The target was the methyltransferase NNMT/PNMT/TEMT.

Target sequence: MNADVSWAAFDPIAYVDHNYRDLQAEDAEILSIIRDHFGDHFPRRAGRPVTGIDVGAGANLYPALAMLPWCDEITLFERSSANVRYLRSQVAAYDGNWDQFWRVLCKKEAYGALDMDPRARFRDVVGVQAGDLFDLVQHEGRWSMGTMFFVAESMTSSRAEFDRGVECFLRALAPGAPFAAAFMEHSKGYHAGEHFFPACDVGEEEVSASLERFTDDFTSVRLKSSAAVRDGYSGMIVAYGRRNSDSRIPLLGG

Starting minibinder sequence: MKYEDMTEEDKDEVSEAFFDRLKEAAEENEGNEEKLEAVRKVLNYLMSLDDKEMIEIMNDYMAQ

Computed backbone of the complex, before any changes:
């Protein structure tokens, strides 16, 4: 109990210090992939609201930074109250450790040529919404682009629930919307403080099968972690592409 | 309302309102590095506290 309370009070800060104090090689590679994908999709805007969502944002700001120039609004969608509070604090004035991530984005001309203050823009366009991945069924086709990093396989050990989580994410995006997602490869589970949480054991085949139901085409890349190997997973899978471009997939009601 | 009487929804509401006010302060002071640093110091301090102490400070501030 006391250890859990202590970790809850510091969990996002300790998580950021461990994972994002220094830019790791795999994060730089992931960020470059999503930068190029989104930057190639939106090189010139054509006068319409663009809305982005980062599903299961946790204490990680870099997917939102990658969407920042292209969106008029960005929703950080997060279930953990501790992470929601952390994210709201960072919307007001994010810490300097995130500057190294922005610098990676700016190596692409579409980002680097922008004359903007990223902190001021982050305050202007980014909001935090508490919610669970499965709650996205209420928001069919609502966002113009989206990211989901290490969420669907981490919420459940059930393959059926993993597939439904991927479905909820992609159906929340408008037809044709660009997306990027990342998954832990063959995860056996993870610890958060004193608690163990089982995960869904997925590899490239399972991820691809799940995504292809809601996309016409996508690219999948397998990355090895350069950090010390944590027990229970073998790598990361980054997938990017577009949600199906028409309404041939039946919409849920409502 | 005392911390012990707050639901999780009460805590979320208070914290959201508090962070919205700090966000407004940062917006009003864009370009003023001294005041923006003060906002960051407040945020870092609050995030270093345990949940009860943080919420109590926010709740006291919002009651003014």
């Amino acid at each position: 109990m006391n250890a859990d309370v202590s970790w809850a009070a510091f969990d996002p800060i300790a998580y950021v210090d461990h994972n994002y104090r220094d830019l790791q090689a795999e994060d730089a590679e992931i960020l470059s992939i999503i930068r190029d994908h989104f930057g190639d999709h939106f090189p010139r805007r054509a006068g319409r609201p663009v809305t982005g969502i980062d599903v299961g944002a946790g204490a990680n700001l870099y997917p939102a930074l990658a969407m920042l120039p292209w969106c008029d609004e960005i929703t950080l969608f997060e279930r953990s109250s501790a992470n929601v509070r952390y994210l709201r604090s960072q919307v007001a004035a994010y810490d300097g450790n995130w500057d190294q991530f922005w610098r990676v984005l700016c190596k692409k001309e579409a980002y680097g040529a922008l004359d903007m203050d990223p902190r001021a823009r982050f305050r202007d366009v980014v909001g935090v919404q508490a919610g669970d991945l499965f709650d996205l069924v209420q928001h069919e086709g609502r966002w113009s682009m989206g990211t989901m990093f290490f969420v669907a396989e981490s919420m459940t050990s059930s393959r059926a629930e993993f597939d439904r989580g991927v479905e909820c994410f992609l159906r929340a995006l408008a037809p044709g919307a660009p997306f990027a997602a990342a998954f832990m490869e063959h995860s056996k589970g993870y610890h958060a403080g004193e608690h163990f949480f089982p995960a869904c054991d997925v590899g490239e085949e399972e991820v691809s099968a799940s995504l292809e139901r809601f996309t016409d085409d996508f690219t999948s890349v397998r990355l090895k972690s350069s950090a010390a190997v944590r027990d229970g997973y073998s790598g990361m899978i980054v997938a990017y592409g577009r949600r199906n471009s028409d309404s041939r997939i039946p919409l849920l009601g409502g | 309302m005392k911390y012990e009487d707050m639901t999780e929804e009460d805590k979320d509401e208070v914290s959201e309102a508090f962070f919205d006010r700090l966000k407004e302060a940062a917006e009003e002071n864009e370009g003023n590095e001294e005041k923006l640093e003060a906002v960051r110091k407040v945020l870092n301090y609050l995030m270093s506290l345990d949940d009860k102490e943080m919420i109590e400070i926010m709740n006291d501030y919002m009651a003014q």

All structures and binding outcomes described here were computed predictions, not experimental measurements.

The first variant, A26G, removed a methyl group on binder helix 1 that rested against target R123. It was predicted to bind far worse than the starting design, which remained the incumbent. No reliable complex emerged, so the cause was unclear, though lost packing or a more flexible helix may have mattered in this sequence.

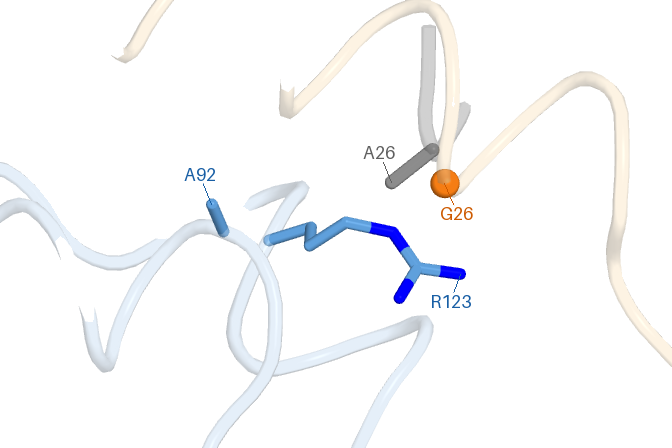
A26G is shown beside target A92 and R123, with the old side chain gray, the new one orange and target residues blue. In every panel, a dashed line is a polar contact in that particular model; a bond that most other predictions lack is treated as absent in the text.

E27S replaced a helix 1 glutamate that only grazed target R123. The edit seemed to help predicted binding greatly and was carried forward. Serine made equally marginal contact with R123, so the contacts did not explain the gain.

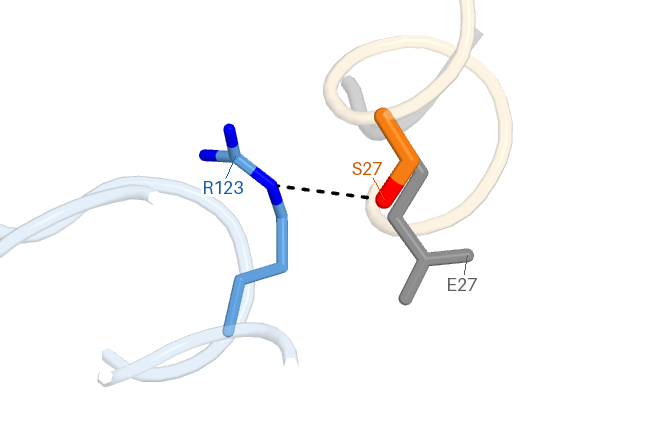
E27S is shown beside target R123.

S27Q changed that serine, while M47E replaced a helix 2 methionine nestled against target I13, Y86 and S89. The modelled interaction suffered badly relative to the incumbent, and the binder could not be placed with confidence. Putting a charge against a largely nonpolar patch was a plausible cause, although neither edit was tested alone.

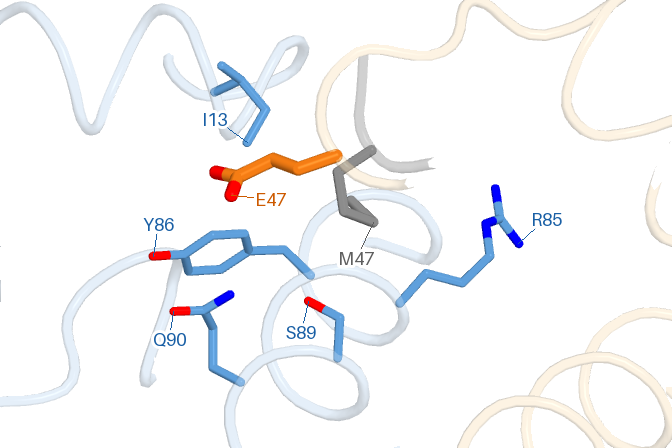
M47E is laid onto the earlier design's pose, near target I13, Y86 and S89.

D12H replaced a helix 1 aspartate that formed a salt bridge with target R85. Predicted affinity came out far behind the incumbent's, with no dependable bound arrangement. Histidine lacks a negative charge and probably could not stand in as the arginine's partner.

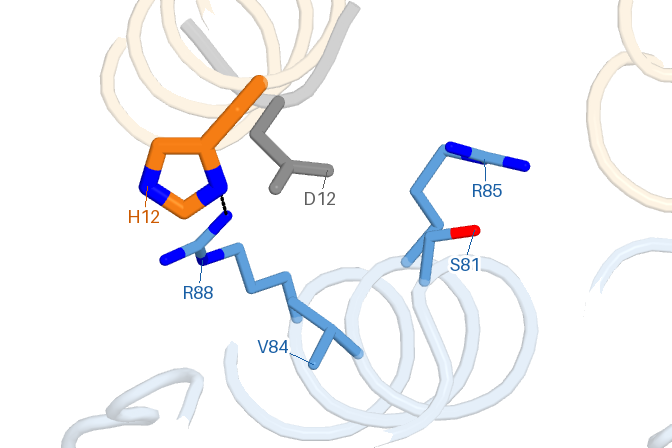
D12H is shown near target S81, R85 and R88.

R40W and M47I altered two helix 2 residues, an arginine near the like charge of target R119 and the methionine on target I13, Y86 and S89. Computed affinity decreased relative to the incumbent. W40 lay against target A93 and D95 and hydrogen-bonded to the latter, but I47 missed S89, and binder K23 lost its hydrogen bond to the target R123 backbone. Those losses may have outweighed the new contacts.

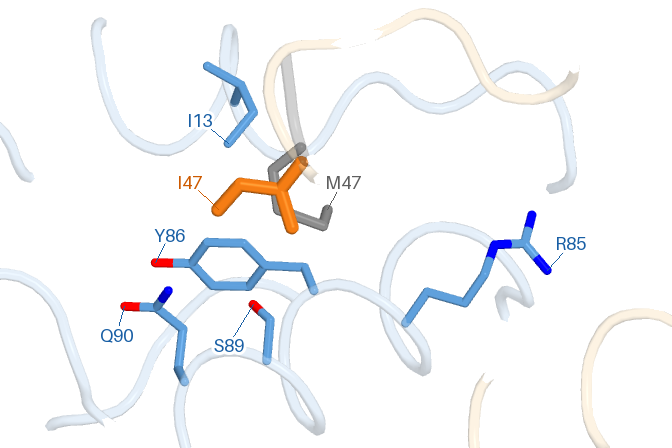
M47I is shown near target I13, Y86 and S89.

L22Y and S27Y placed tyrosines at helix 1 positions that brushed target A92 and R123, respectively. The variant was predicted to bind about as well as the incumbent and was not adopted. Y22 stayed peripheral, Y27 leaned on R123 and hydrogen-bonded to target D124, and binder N44 gained a hydrogen bond to target D95. The separation of binder L43 from target A93 may have offset these additions.

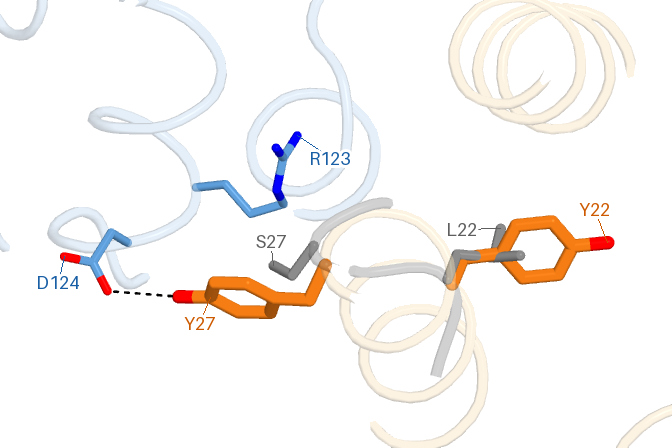
S27Y and L22Y are shown with target R123 and D124.

A26G, which removed the methyl against target R123, was next paired with V39L, at a helix 2 valine that scarcely reached target A93. The pair seemed to help predicted binding, and the variant became the incumbent. The G26 backbone hydrogen-bonded to R123, L39 settled against A93, and binder N44 hydrogen-bonded to target D95. Because A26G alone had fared badly in the starting design, its effect probably depended on binder S27, L39 or both.

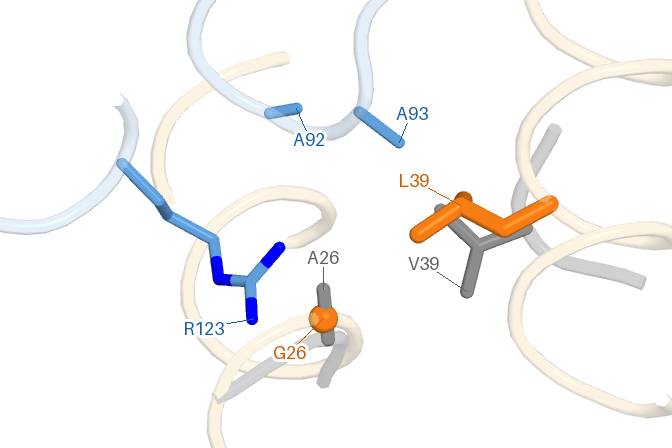
A26G and V39L are shown with target A92, A93 and R123.

L22F enlarged the leucine skirting target A92, and G26M replaced the glycine hydrogen-bonded to target R123. Modelled affinity fell behind the incumbent's. F22 remained marginal, while M26 contacted target A93 and R123 without the hydrogen bond. Binder L39 and R40 lost their packing on A93, suggesting crowding, and binder D12 switched its salt bridge from target R85 to R88.

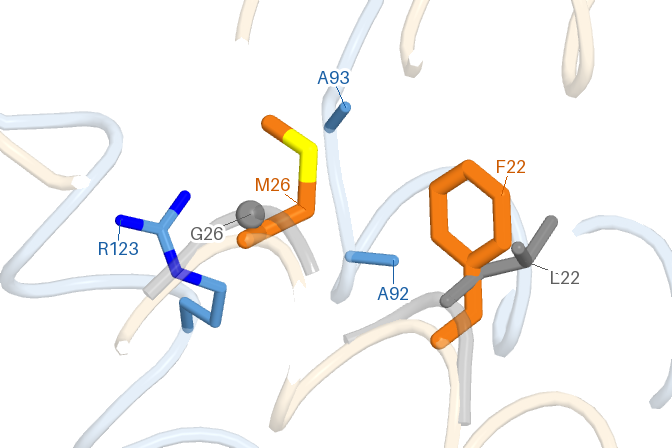
G26M and L22F are shown with target A92, A93 and R123.

A25I changed a helix 1 alanine that had no lasting target contact. The predicted interaction was essentially unaffected, and the incumbent stayed. Isoleucine made no lasting contact either, consistent with a position outside the interface.

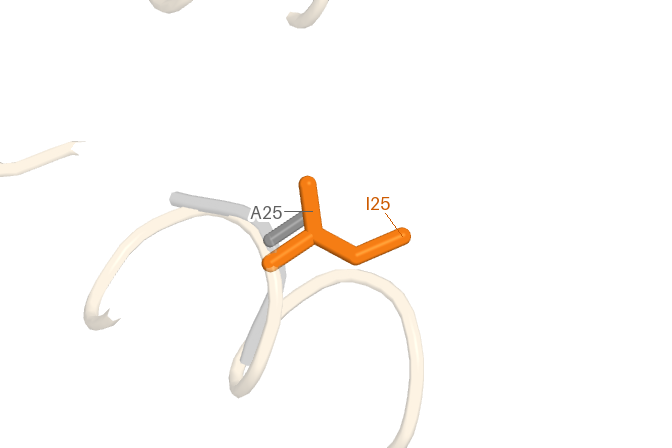
A25I is shown with no target residue close enough to draw.

D12F replaced the aspartate paired with target R85. It came with K23R, at a helix 1 lysine that lay against target V91, A92 and R123 and hydrogen-bonded to the R123 backbone. Computed affinity dropped far below the incumbent's. Binder R23 gave up A92 and added a hydrogen bond to the target V126 backbone, but F12 found no stable partner and binder S15 left R85. Disengagement from R85 was the likelier cause, in line with D12H.

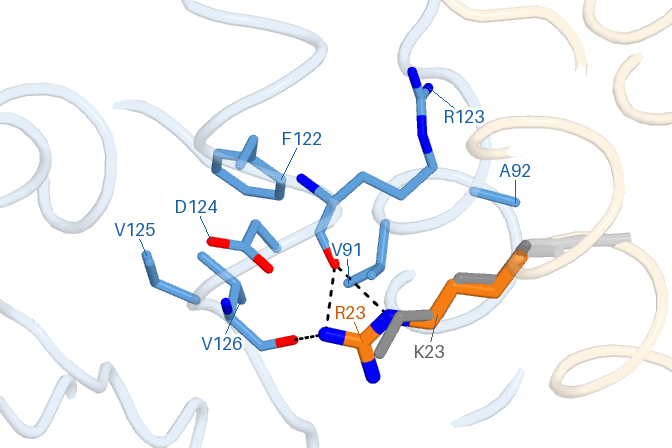
K23R is shown near target V91, A92, R123 and V126.

L22M changed the leucine at the edge of target A92, and D51E lengthened a helix 3 aspartate salt-bridged to target R85. The binder bearing both was predicted to hold the target better than the incumbent and replaced it. M22 still only grazed A92 and E51 kept the bridge, while binder K23 and L43 lost contact with target A92 and A93, respectively. Glutamate may have reached R85 more comfortably, but the contacts singled out neither edit.

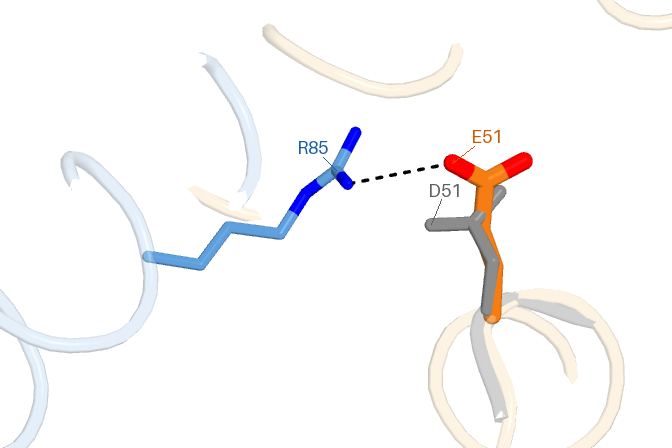
D51E is shown beside target R85.

M22L restored leucine at the position bordering target A92, while K23M replaced the lysine lying along target V91 and R123. The change seemed to hurt predicted binding severely. L22 stayed peripheral, and M23 touched V91 and A92 but not R123. Since earlier incumbents had tolerated L22, loss of the lysine was the more probable cause.

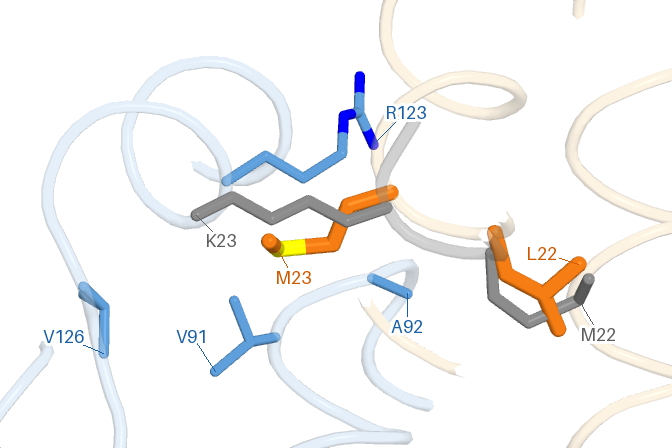
K23M and M22L are shown with target V91, A92, R123 and V126.

S15W replaced a helix 1 serine resting on target R85, and I55D replaced a helix 3 isoleucine that skimmed the same residue. The modelled interaction suffered heavily compared with the incumbent. W15 still met R85, but D55 had no stable contact, and the salt bridges from binder D12 and E16 to target R85 and R88 disappeared. The bulky indole may have disrupted these pairs, or the aspartate may have unsettled helix 3.

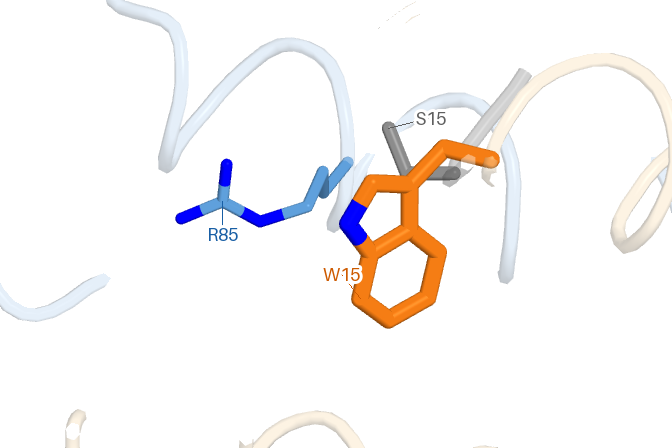
S15W is shown beside target R85.

F19Q removed a helix 1 ring seated on target R85, R88 and S89, while R40I replaced the arginine lying on target A93 and Y94 near R119. Predicted affinity came out behind the incumbent's. Q19 retained only R88, and binder D12 moved from R85 to R88. I40 kept the packing, added target D95 and removed the like-charge pairing, which apparently did not make up for the lost ring.

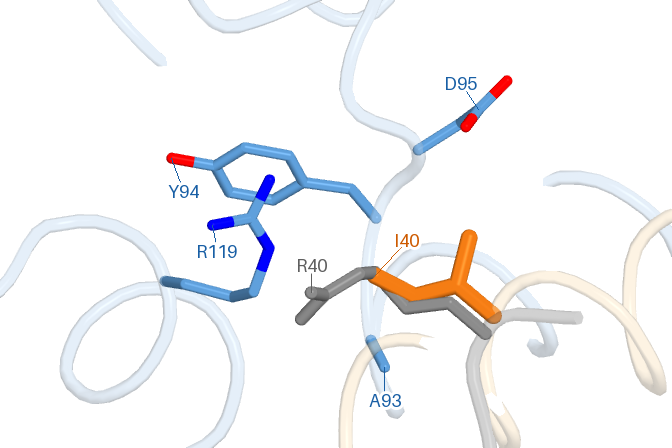
R40I is shown near target A93, Y94, D95 and R119.

G31E altered a binder loop glycine with no persistent target contact. Computed affinity decreased relative to the incumbent. E31 also stayed clear of the target, yet binder D12 shifted from target R85 to R88, and binder S15 and R40 lost target R85 and Y94, respectively. The loop may have needed glycine's flexibility to position the helices.

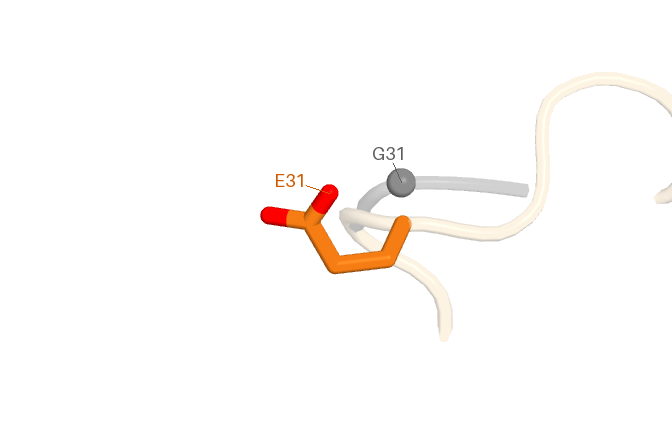
G31E is shown with no target residue within drawing range.

F19Y added a hydroxyl to the ring on target R85, R88 and S89, and L43G removed a helix 2 side chain that also met S89. The variant was predicted to bind less well than the incumbent. Y19 lost R85, G43 hardly reached S89, and the bridges from binder D12 to R85 and binder E16 to R88 broke, with D12 turning to R88. Either the hydroxyl or the gap left by leucine could have shifted the packing.

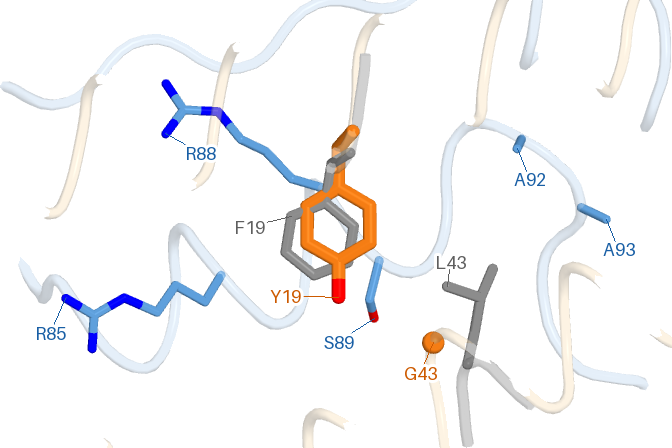
F19Y and L43G are shown near target R85, R88 and S89.

L39H replaced the leucine set against target A93. The edit seemed to hurt predicted binding. H39 made only glancing contact with A93, suggesting that a polar ring suited the alanine's methyl group less well than leucine did.

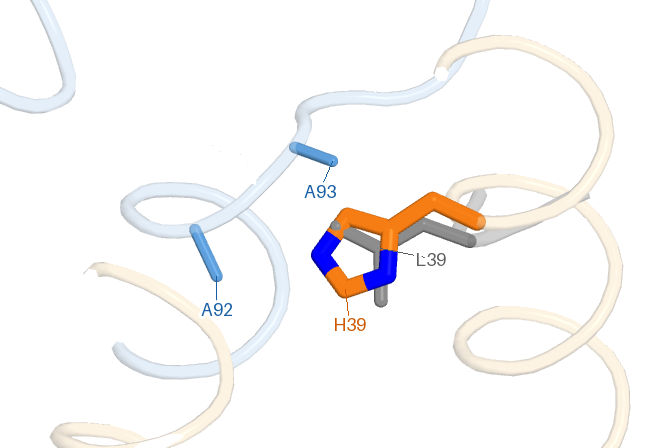
L39H is shown beside target A92 and A93.

E16Q neutralized a helix 1 glutamate that lay against and salt-bridged target R88, while F19I replaced the ring on target R85, R88 and S89. The modelled interaction suffered greatly against the incumbent, and no trustworthy complex was obtained. Losing both a charge pair and a broad aromatic surface was the likely reason, though their shares could not be separated.

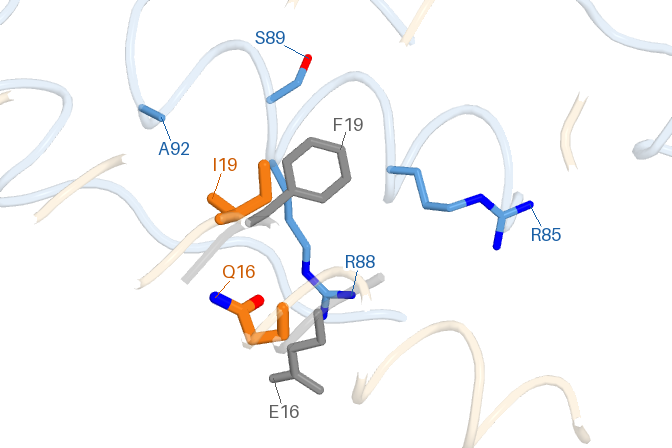
F19I and E16Q are shown near target R85, R88 and S89.

The best design overall carried L22M, A26G, E27S, V39L and D51E. It was predicted to bind far better than the starting design, with a confidently modelled interface.

Final sequence: MKYEDMTEEDKDEVSEAFFDRMKEAGSENEGNEEKLEALRKVLNYLMSLDEKEMIEIMNDYMAQ

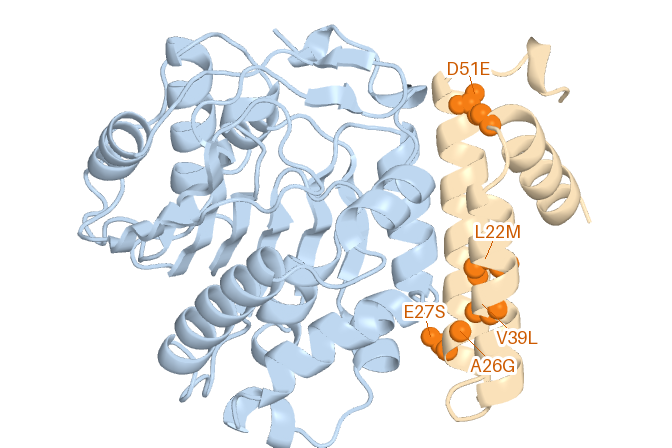
The final complex is shown with the target pale blue, the binder pale orange and side chains that differ from the start as orange spheres.

The predictions favored a binder that met target R85 and R88 with acidic side chains at positions 12, 16 and 51, alongside a small serine at 15 and phenylalanine at 19. They also favored nonpolar packing from helix 2, with L39 on target A93, L43 on target S89 and M47 across target I13, R85, Y86 and S89, while binder N44 hydrogen-bonded to target D95. Around target R123, the preferred binder residues were lysine at 23, serine at 27 and glycine at 26, accompanied by a salt bridge from the unvaried E30. That glycine was favored only in designs that also held S27 and L39.

Predicted affinity fell when the binder lost the acid at 12, the leucine at 39 or the loop glycine at 31. Paired edits argued less directly against bulk at 15 or 26, a charge at 47, and replacing F19 or K23. Added contacts at the rim did not by themselves signal improvement, and every variant that lost the bridge from binder D12 to target R85 was predicted to bind more weakly.